The site on this Streptomyces anti-sigma factor antagonist poses a problem of mixed chemistry. Leucine, valine, isoleucine and phenylalanine side chains form a nonpolar, mostly helical surface, with charged and amide groups close by. A binder has to cover such a surface without stripping water from polar groups that it cannot partner.

Target sequence: MTARQVGDAIVLALRGDLDLESIAPLAPAVGEAGRTVTGPVVVDLSGVDFADSTTVNVLLRARGELGARLRLAQPSAFVRRLFDVIGLEQALPVYETVEDALAVTGPAG

The starting design is a helical minibinder of 63 residues: SMEEFIAGLKGFLEHLKRIYAEIKAIFEENPEDEKTPRGKFLYALFKNLIGDVKEWIEELEAD

Structure prediction before any mutation:
């Protein structure tokens, strides 16, 4: 997991197969990002090959913490299918690219 | 608001429960599908996620 600042936003890039152990850093990173900037916190999923309910739960709780400031971007084919099956977009918007997630103006909340 | 967030989360929970019920009905008619790796993953995915979201709603409402 890596973090980079883009203007008033932070992009958190995840990689690999996500499970309970490997997703553990995300929650504290979202908290720190939320305190560091006032704009959106974008989770870049482009490097994620596999995820399950543990990842989805962490993302949902991050949404509860940051509201609409939390944005998901660039899910892989597998992760996109996972999100589609569970209807995640009903609870948490998913953007096609990090650039799209960063370009959204108006209330982050 | 927190109330609006909880209401949205409850709507998502009901959505998950509806899909889970459909999956269970399919597995009752096709028990071998549940035993495949994909079937096991799908069953666990919904069961675990429903449990997690329900527990979180209870935590939020207890405050």
């Amino acid at each position: 997991m890596t973090a980079r600042q883009v203007g008033d936003a932070i992009v958190l890039a995840l990689r690999g197969d996500l499970d309970l152990e490997s997703i553990a850093p995300l929650a504290p990173a979202v908290g720190e990002a939320g305190r560091t900037v006032t704009g959106p916190v974008v989770v870049d999923l482009s490097g994620v090959d596999f995820a399950d309910s543990t990842t989805v739960n962490v993302l949902l709780r991050a949404r509860g913490e940051l509201g609409a400031r939390l944005r998901l971007a660039q899910p892989s084919a597998f992760v996109r299918r996972l999100f589609d099956v569970i209807g995640l977009e009903q609870a948490l918007p998913v953007y096609e690219t990090v650039e799209d997630a960063l370009a959204v103006t108006g209330p982050a909340g | 608001s927190m109330e609006e967030f909880i209401a949205g989360l409850k709507g998502f929970l009901e959505h998950l429960k509806r899909i889970y019920a459909e999956i269970k009905a399919i597995f009752e008619e096709n028990p071998e599908d549940e035993k495949t790796p994909r079937g096991k993953f799908l069953y666990a995915l919904f069961k675990n996620l429903i449990g997690d979201v329900k527990e979180w709603i209870e935590e939020l409402e207890a405050d």

All structures, and the direction of every change in binding, come from computation and have not been checked by measurement. Each variant is made from the best design so far, called the reference, and compared with it.

## Variant 1: Phe46→Ser

Phe46→Ser, in binder helix 3, is predicted to be very harmful. In the reference, the phenyl ring rests on target Val85 and Ile86. Serine is small and polar and probably leaves both uncovered, although the variant yields no reliable model of the complex in which to check this.

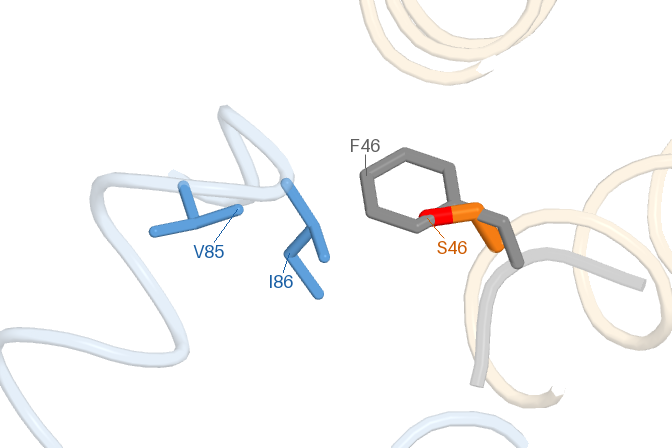
Phe46→Ser beside target Val85 and Ile86, with the old side chain in gray, the new one in orange and target residues in blue. The close-ups each come from a single predicted structure, whose polar contacts are dashed; the text counts only contacts that most of the models share.

## Variant 2: Leu49→Lys + Asp52→Lys

The helix 3 pair Leu49→Lys + Asp52→Lys comes out far behind in the prediction. Binder Leu49 originally lies against target Val56 and Ile86, and binder Asp52 against target Asn57. With both lysines, the binder cannot be placed with confidence. Burying a charge at position 49 is a plausible cause, but the charge reversal at 52 may also contribute.

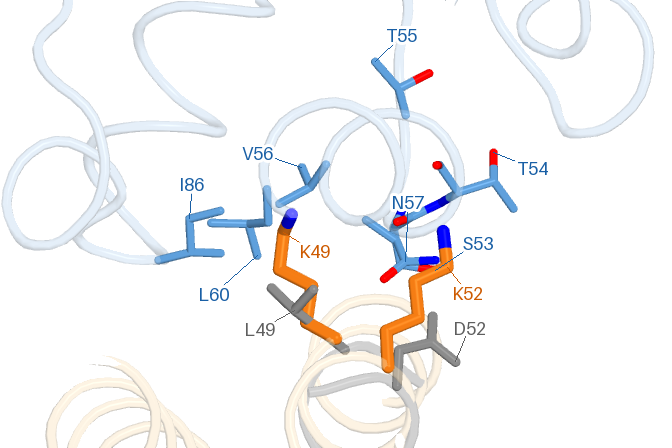
Leu49→Lys + Asp52→Lys laid onto the reference pose, near target Val56, Asn57 and Ile86.

## Variant 3: Ile19→Val + Phe46→Glu

Ile19→Val + Phe46→Glu is predicted to be strongly harmful. Ile19, in binder helix 1, only grazes target Val85, whereas Phe46 covers both Val85 and Ile86. No dependable bound structure emerges. A carboxylate would suit those nonpolar residues poorly, in keeping with the serine result, though its effect is not separated from the shortening at position 19.

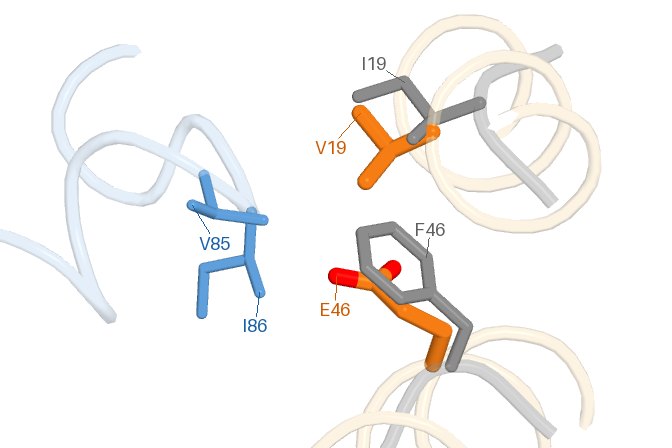
Ile19→Val + Phe46→Glu with target Val85 and Ile86.

## Variant 4: His15→Phe

With His15→Phe in helix 1, the design falls far behind in the prediction. The histidine forms a hydrogen bond to the backbone of target Ile86 and leans on target Gln90. Phenylalanine keeps a flat ring but has no polar atom to make that bond, which may be why the variant finds no convincing placement.

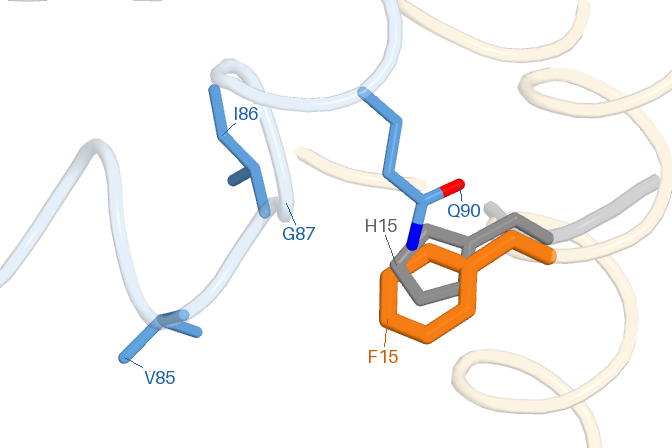
His15→Phe next to target Val85, Ile86, Gly87 and Gln90.

## Variant 5: Asp63→Gln

Asp63→Gln, at the binder's C-terminus, is predicted to be helpful, and this variant becomes the reference. Neither side chain keeps a lasting contact with the target. The mutation removes a negative charge, but the contacts do not explain the gain.

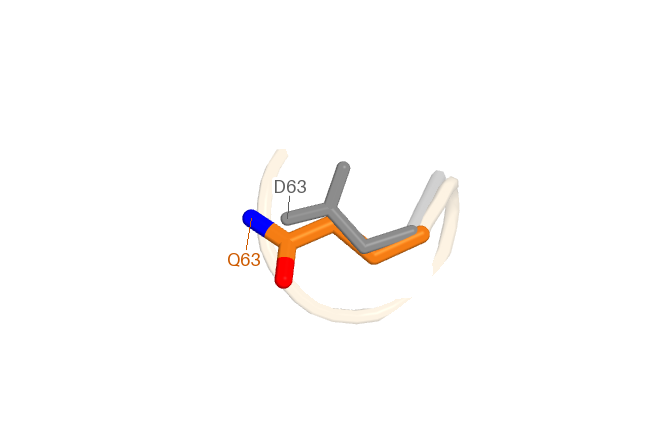
Asp63→Gln, with no target residue near enough to be drawn.

## Variant 6: Phe12→Met

Phe12→Met, in helix 1, comes out far ahead in the prediction and is carried forward with Gln63. Phenylalanine touches target Leu60, Leu88 and Ala91; methionine keeps both leucines and exchanges Ala91 for Ile86.

The surrounding interface adjusts as well. Binder Phe5 gains target Arg63, and binder Leu9 gains target Leu60. Binder His15 moves its hydrogen bond from the backbone of target Ile86 to that of Val85 and leaves Gln90, while binder Phe41 loses target Phe78. A flexible, unbranched side chain may fit between the leucines better than a rigid ring, letting helix 1 settle against the target.

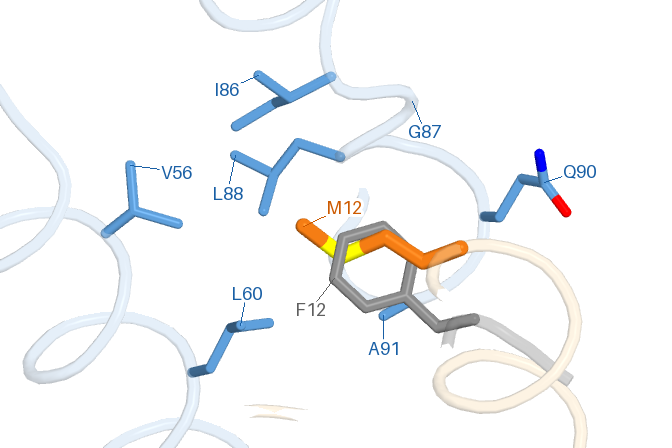
Phe12→Met among target Leu60, Ile86, Leu88 and Ala91.

## Variant 7: Gly8→Ile

The prediction puts Gly8→Ile, in helix 1, far behind the new reference. Glycine only brushes target Gln90 and Ala91. Isoleucine makes fuller contact with Ala91, and a backbone hydrogen bond appears between binder Met12 and target Gln90. However, binder Leu9 loses target Leu60, and binder His15 loses target Gly87. The branched side chain may act as a wedge, gaining local contact at the expense of packing along the helix.

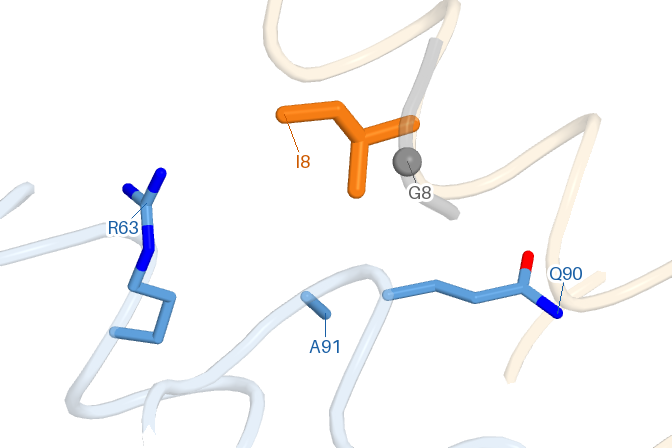
Gly8→Ile with target Arg63, Gln90 and Ala91.

## Variant 8: Val53→Ala

Val53→Ala, in helix 3, is predicted to be harmless but offers no advantage, so the reference keeps valine. Its marginal contact with target Leu60 disappears with alanine, and binder Met12 loses target Ile86. Neither contact appears decisive here.

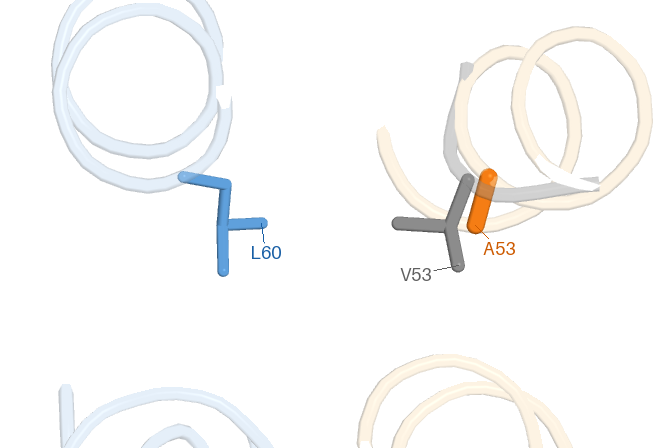
Val53→Ala near target Leu60.

## Variant 9: Met12→Ile + Phe46→Ile

Together, Met12→Ile + Phe46→Ile are predicted to be very harmful. In the reference, Met12 meets target Leu60, Ile86 and Leu88, and Phe46 meets target Val85 and Ile86; the variant has no trustworthy bound model. Both replacements are nonpolar, which suggests that hydrophobicity alone is not enough. Isoleucine branches close to the backbone and has less reach than either original residue, but the loss cannot be assigned to one position.

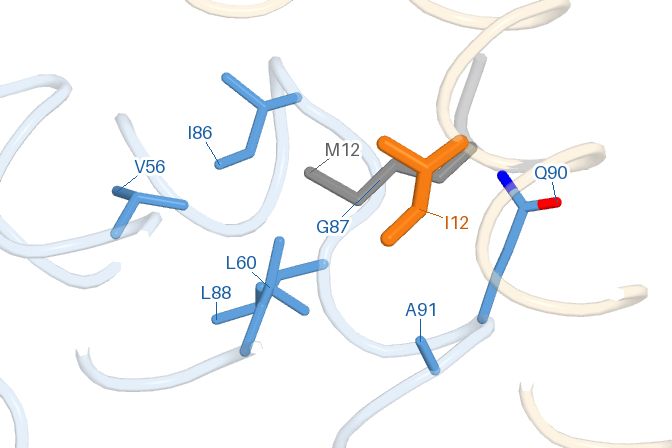
Met12→Ile among target Leu60, Ile86, Leu88 and Ala91.

## Variant 10: Phe5→Val

Phe5→Val, near the start of helix 1, comes out far behind in the prediction. The ring lies over target Arg63 and Gly64, whereas valine only skims these residues and Gly67. Binder Met12 gains target Ala91, binder Phe41 loses target Asp52, and binder Trp56 trades its packing against target Leu60 for a hydrogen bond to that residue's backbone. Glycine leaves the target's helical backbone exposed, and valine is probably too short to cover it.

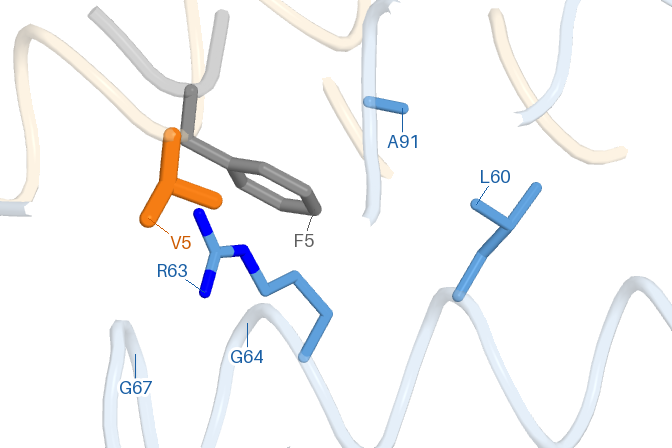
Phe5→Val facing target Arg63, Gly64 and Gly67.

## Variant 11: Phe5→Glu

At the same position, Phe5→Glu is predicted to be harmful, though less so than valine. The ring's contact with target Arg63 and Gly64 gives way to glancing contacts with Arg63, Gly67 and Ala68, and no salt bridge to the arginine appears. Binder Met12 again gains target Ala91, and Trp56 again stops packing against target Leu60. Both results point to the loss of the broad ring; charge attraction to Arg63 might soften that loss for glutamate.

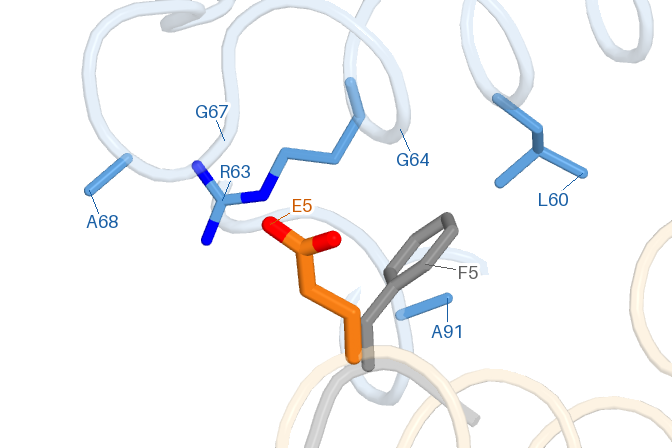
Phe5→Glu with target Arg63, Gly64, Gly67 and Ala68.

## Variant 12: Gly11→Leu

Gly11→Leu, in helix 1, comes out level in the prediction and is not carried forward. Leucine turns a faint contact with target Gln90 into a firmer one without disturbing the rest of the interface. This position seems to have room that position 8 lacks, but a nonpolar group against a polar glutamine apparently adds little.

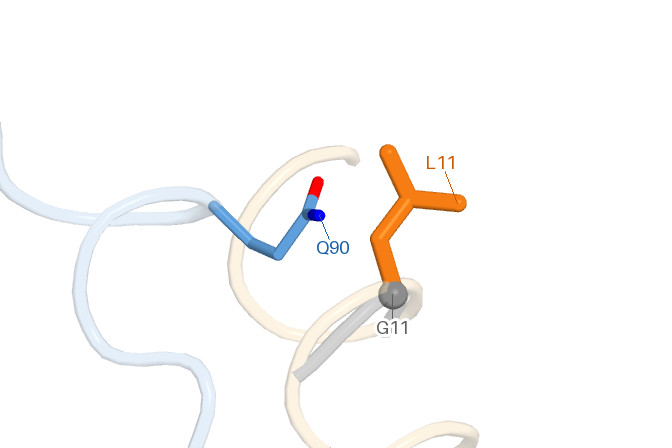
Gly11→Leu beside target Gln90.

## Variant 13: Leu9→Lys

Leu9→Lys, also in helix 1, is predicted to be severely harmful. The leucine sits against target Leu60, as do binder Met12 and Trp56. Lysine would bring a charge into this nonpolar cluster, a likely reason why the calculation no longer settles on a credible complex.

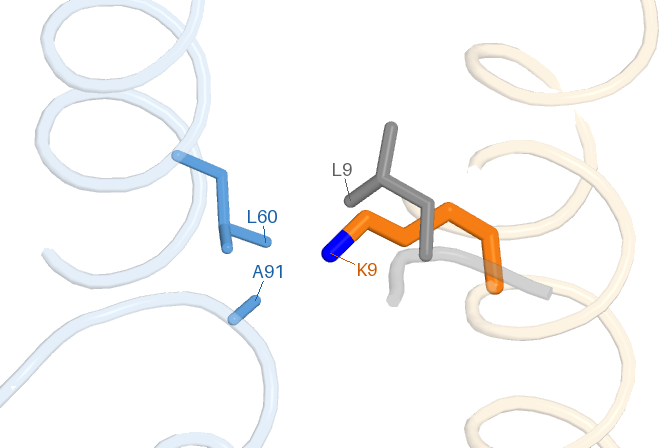
Leu9→Lys near target Leu60 and Ala91.

## Variant 14: His15→Tyr

His15→Tyr comes out behind in the prediction. Like histidine, tyrosine forms a hydrogen bond to the backbone of target Val85 and contacts Ile86 and Gly87, so the contacts do not account for the difference. The longer side chain may make the bond with poorer geometry. Taken with the phenylalanine result on an earlier reference, this suggests that both a hydrogen-bond donor and a compact ring matter.

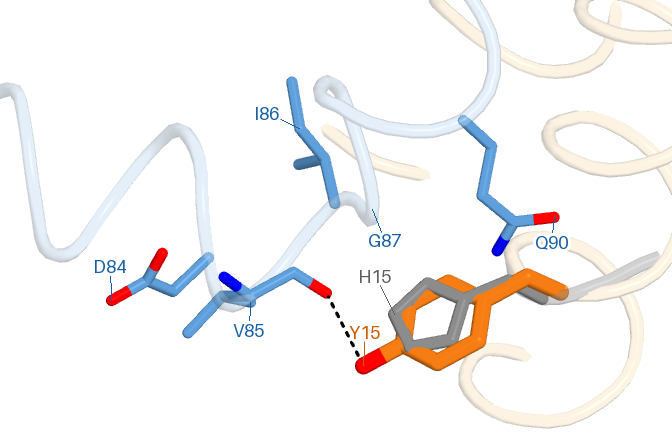
His15→Tyr alongside target Val85, Ile86 and Gly87.

## Variant 15: Glu34→Arg + Trp56→Leu

The combination Glu34→Arg + Trp56→Leu is predicted to be helpful, and both mutations enter the reference. Position 34, in helix 2, has no persistent target contact before or after. In helix 3, Leu56 keeps the tryptophan's contacts with target Leu60 and Arg61 but not Gly64. Binder Phe5 gains target Ala91, and binder Phe41 exchanges target Leu82 for Phe78.

The smaller side chain may let the helices seat better, or the charge reversal may improve longer-range electrostatics. Neither mutation is tested alone, so the gain belongs to the pair.

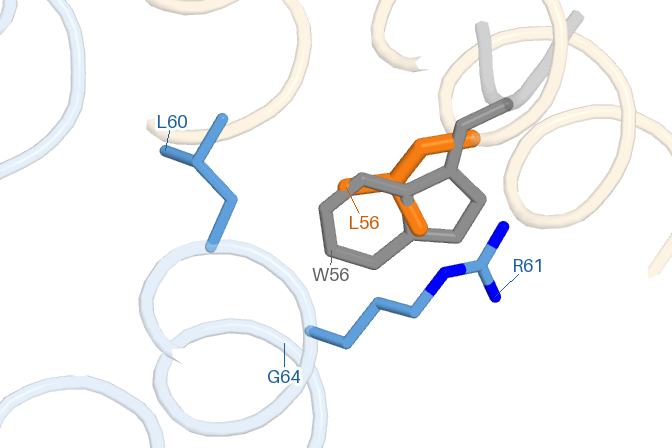
Trp56→Leu with target Leu60, Arg61 and Gly64.

## Variant 16: Glu59→Tyr

Glu59→Tyr, late in helix 3, is predicted to be harmless, and with no gain the reference is unchanged. Glutamate forms a salt bridge with target Arg61, while tyrosine holds no stable contact. The bridge seems to contribute little, as is common for ion pairs exposed to water.

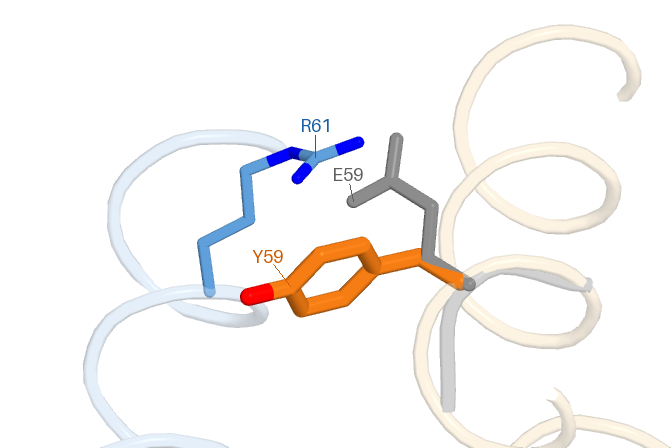
Glu59→Tyr near target Arg61.

## The final design

The best design overall is variant 15, which carries Phe12→Met + Glu34→Arg + Trp56→Leu + Asp63→Gln. It comes out far ahead of the starting design in the prediction, and its interface is modelled with confidence.

Final sequence: SMEEFIAGLKGMLEHLKRIYAEIKAIFEENPEDRKTPRGKFLYALFKNLIGDVKELIEELEAQ

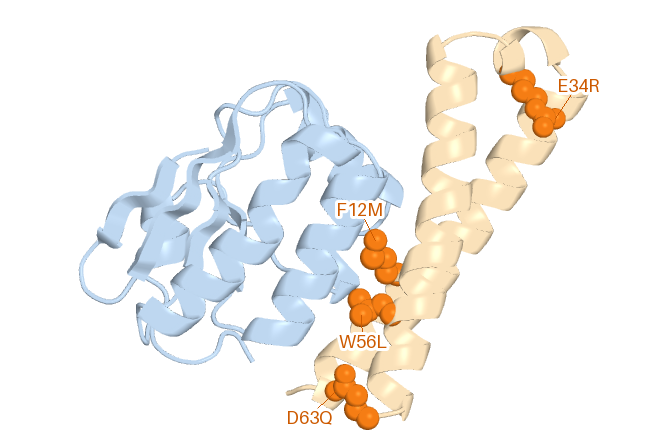
The whole final complex, with the target in pale blue, the binder in pale orange and side chains that differ from the start as orange spheres.

## What the target wants from a binder

The predictions favor a nonpolar face, built from binder helices 1 and 3, over target Leu60 and Ile86. On helix 1, they favor a broad ring at position 5 over target Arg63 and Gly64, leucine at 9, and flexible methionine rather than phenylalanine at 12. Histidine at 15 supplies a hydrogen bond to the target backbone and fares better than either larger ring tried.

On helix 3, the predictions favor keeping Phe46 against target Val85, and Leu49 against target Val56 and Ile86, although the evidence for Leu49 comes from a double mutation. Leucine at 56 is favored in combination with Arg34. Binder Phe41, Leu45 and Leu16 complete the nonpolar face but are never varied. Binder positions 11, 53 and 59 tolerate the changes tried, and glutamine is preferred to aspartate at 63 without an evident structural reason.

The changes to avoid, according to the predictions, are charged or small polar side chains in the nonpolar face, branched bulk at binder position 8, loss of the ring at 5 or 46, and loss of the hydrogen-bond donor at 15. Even nonpolar replacements can fare badly, so shape and reach appear to matter alongside hydrophobicity.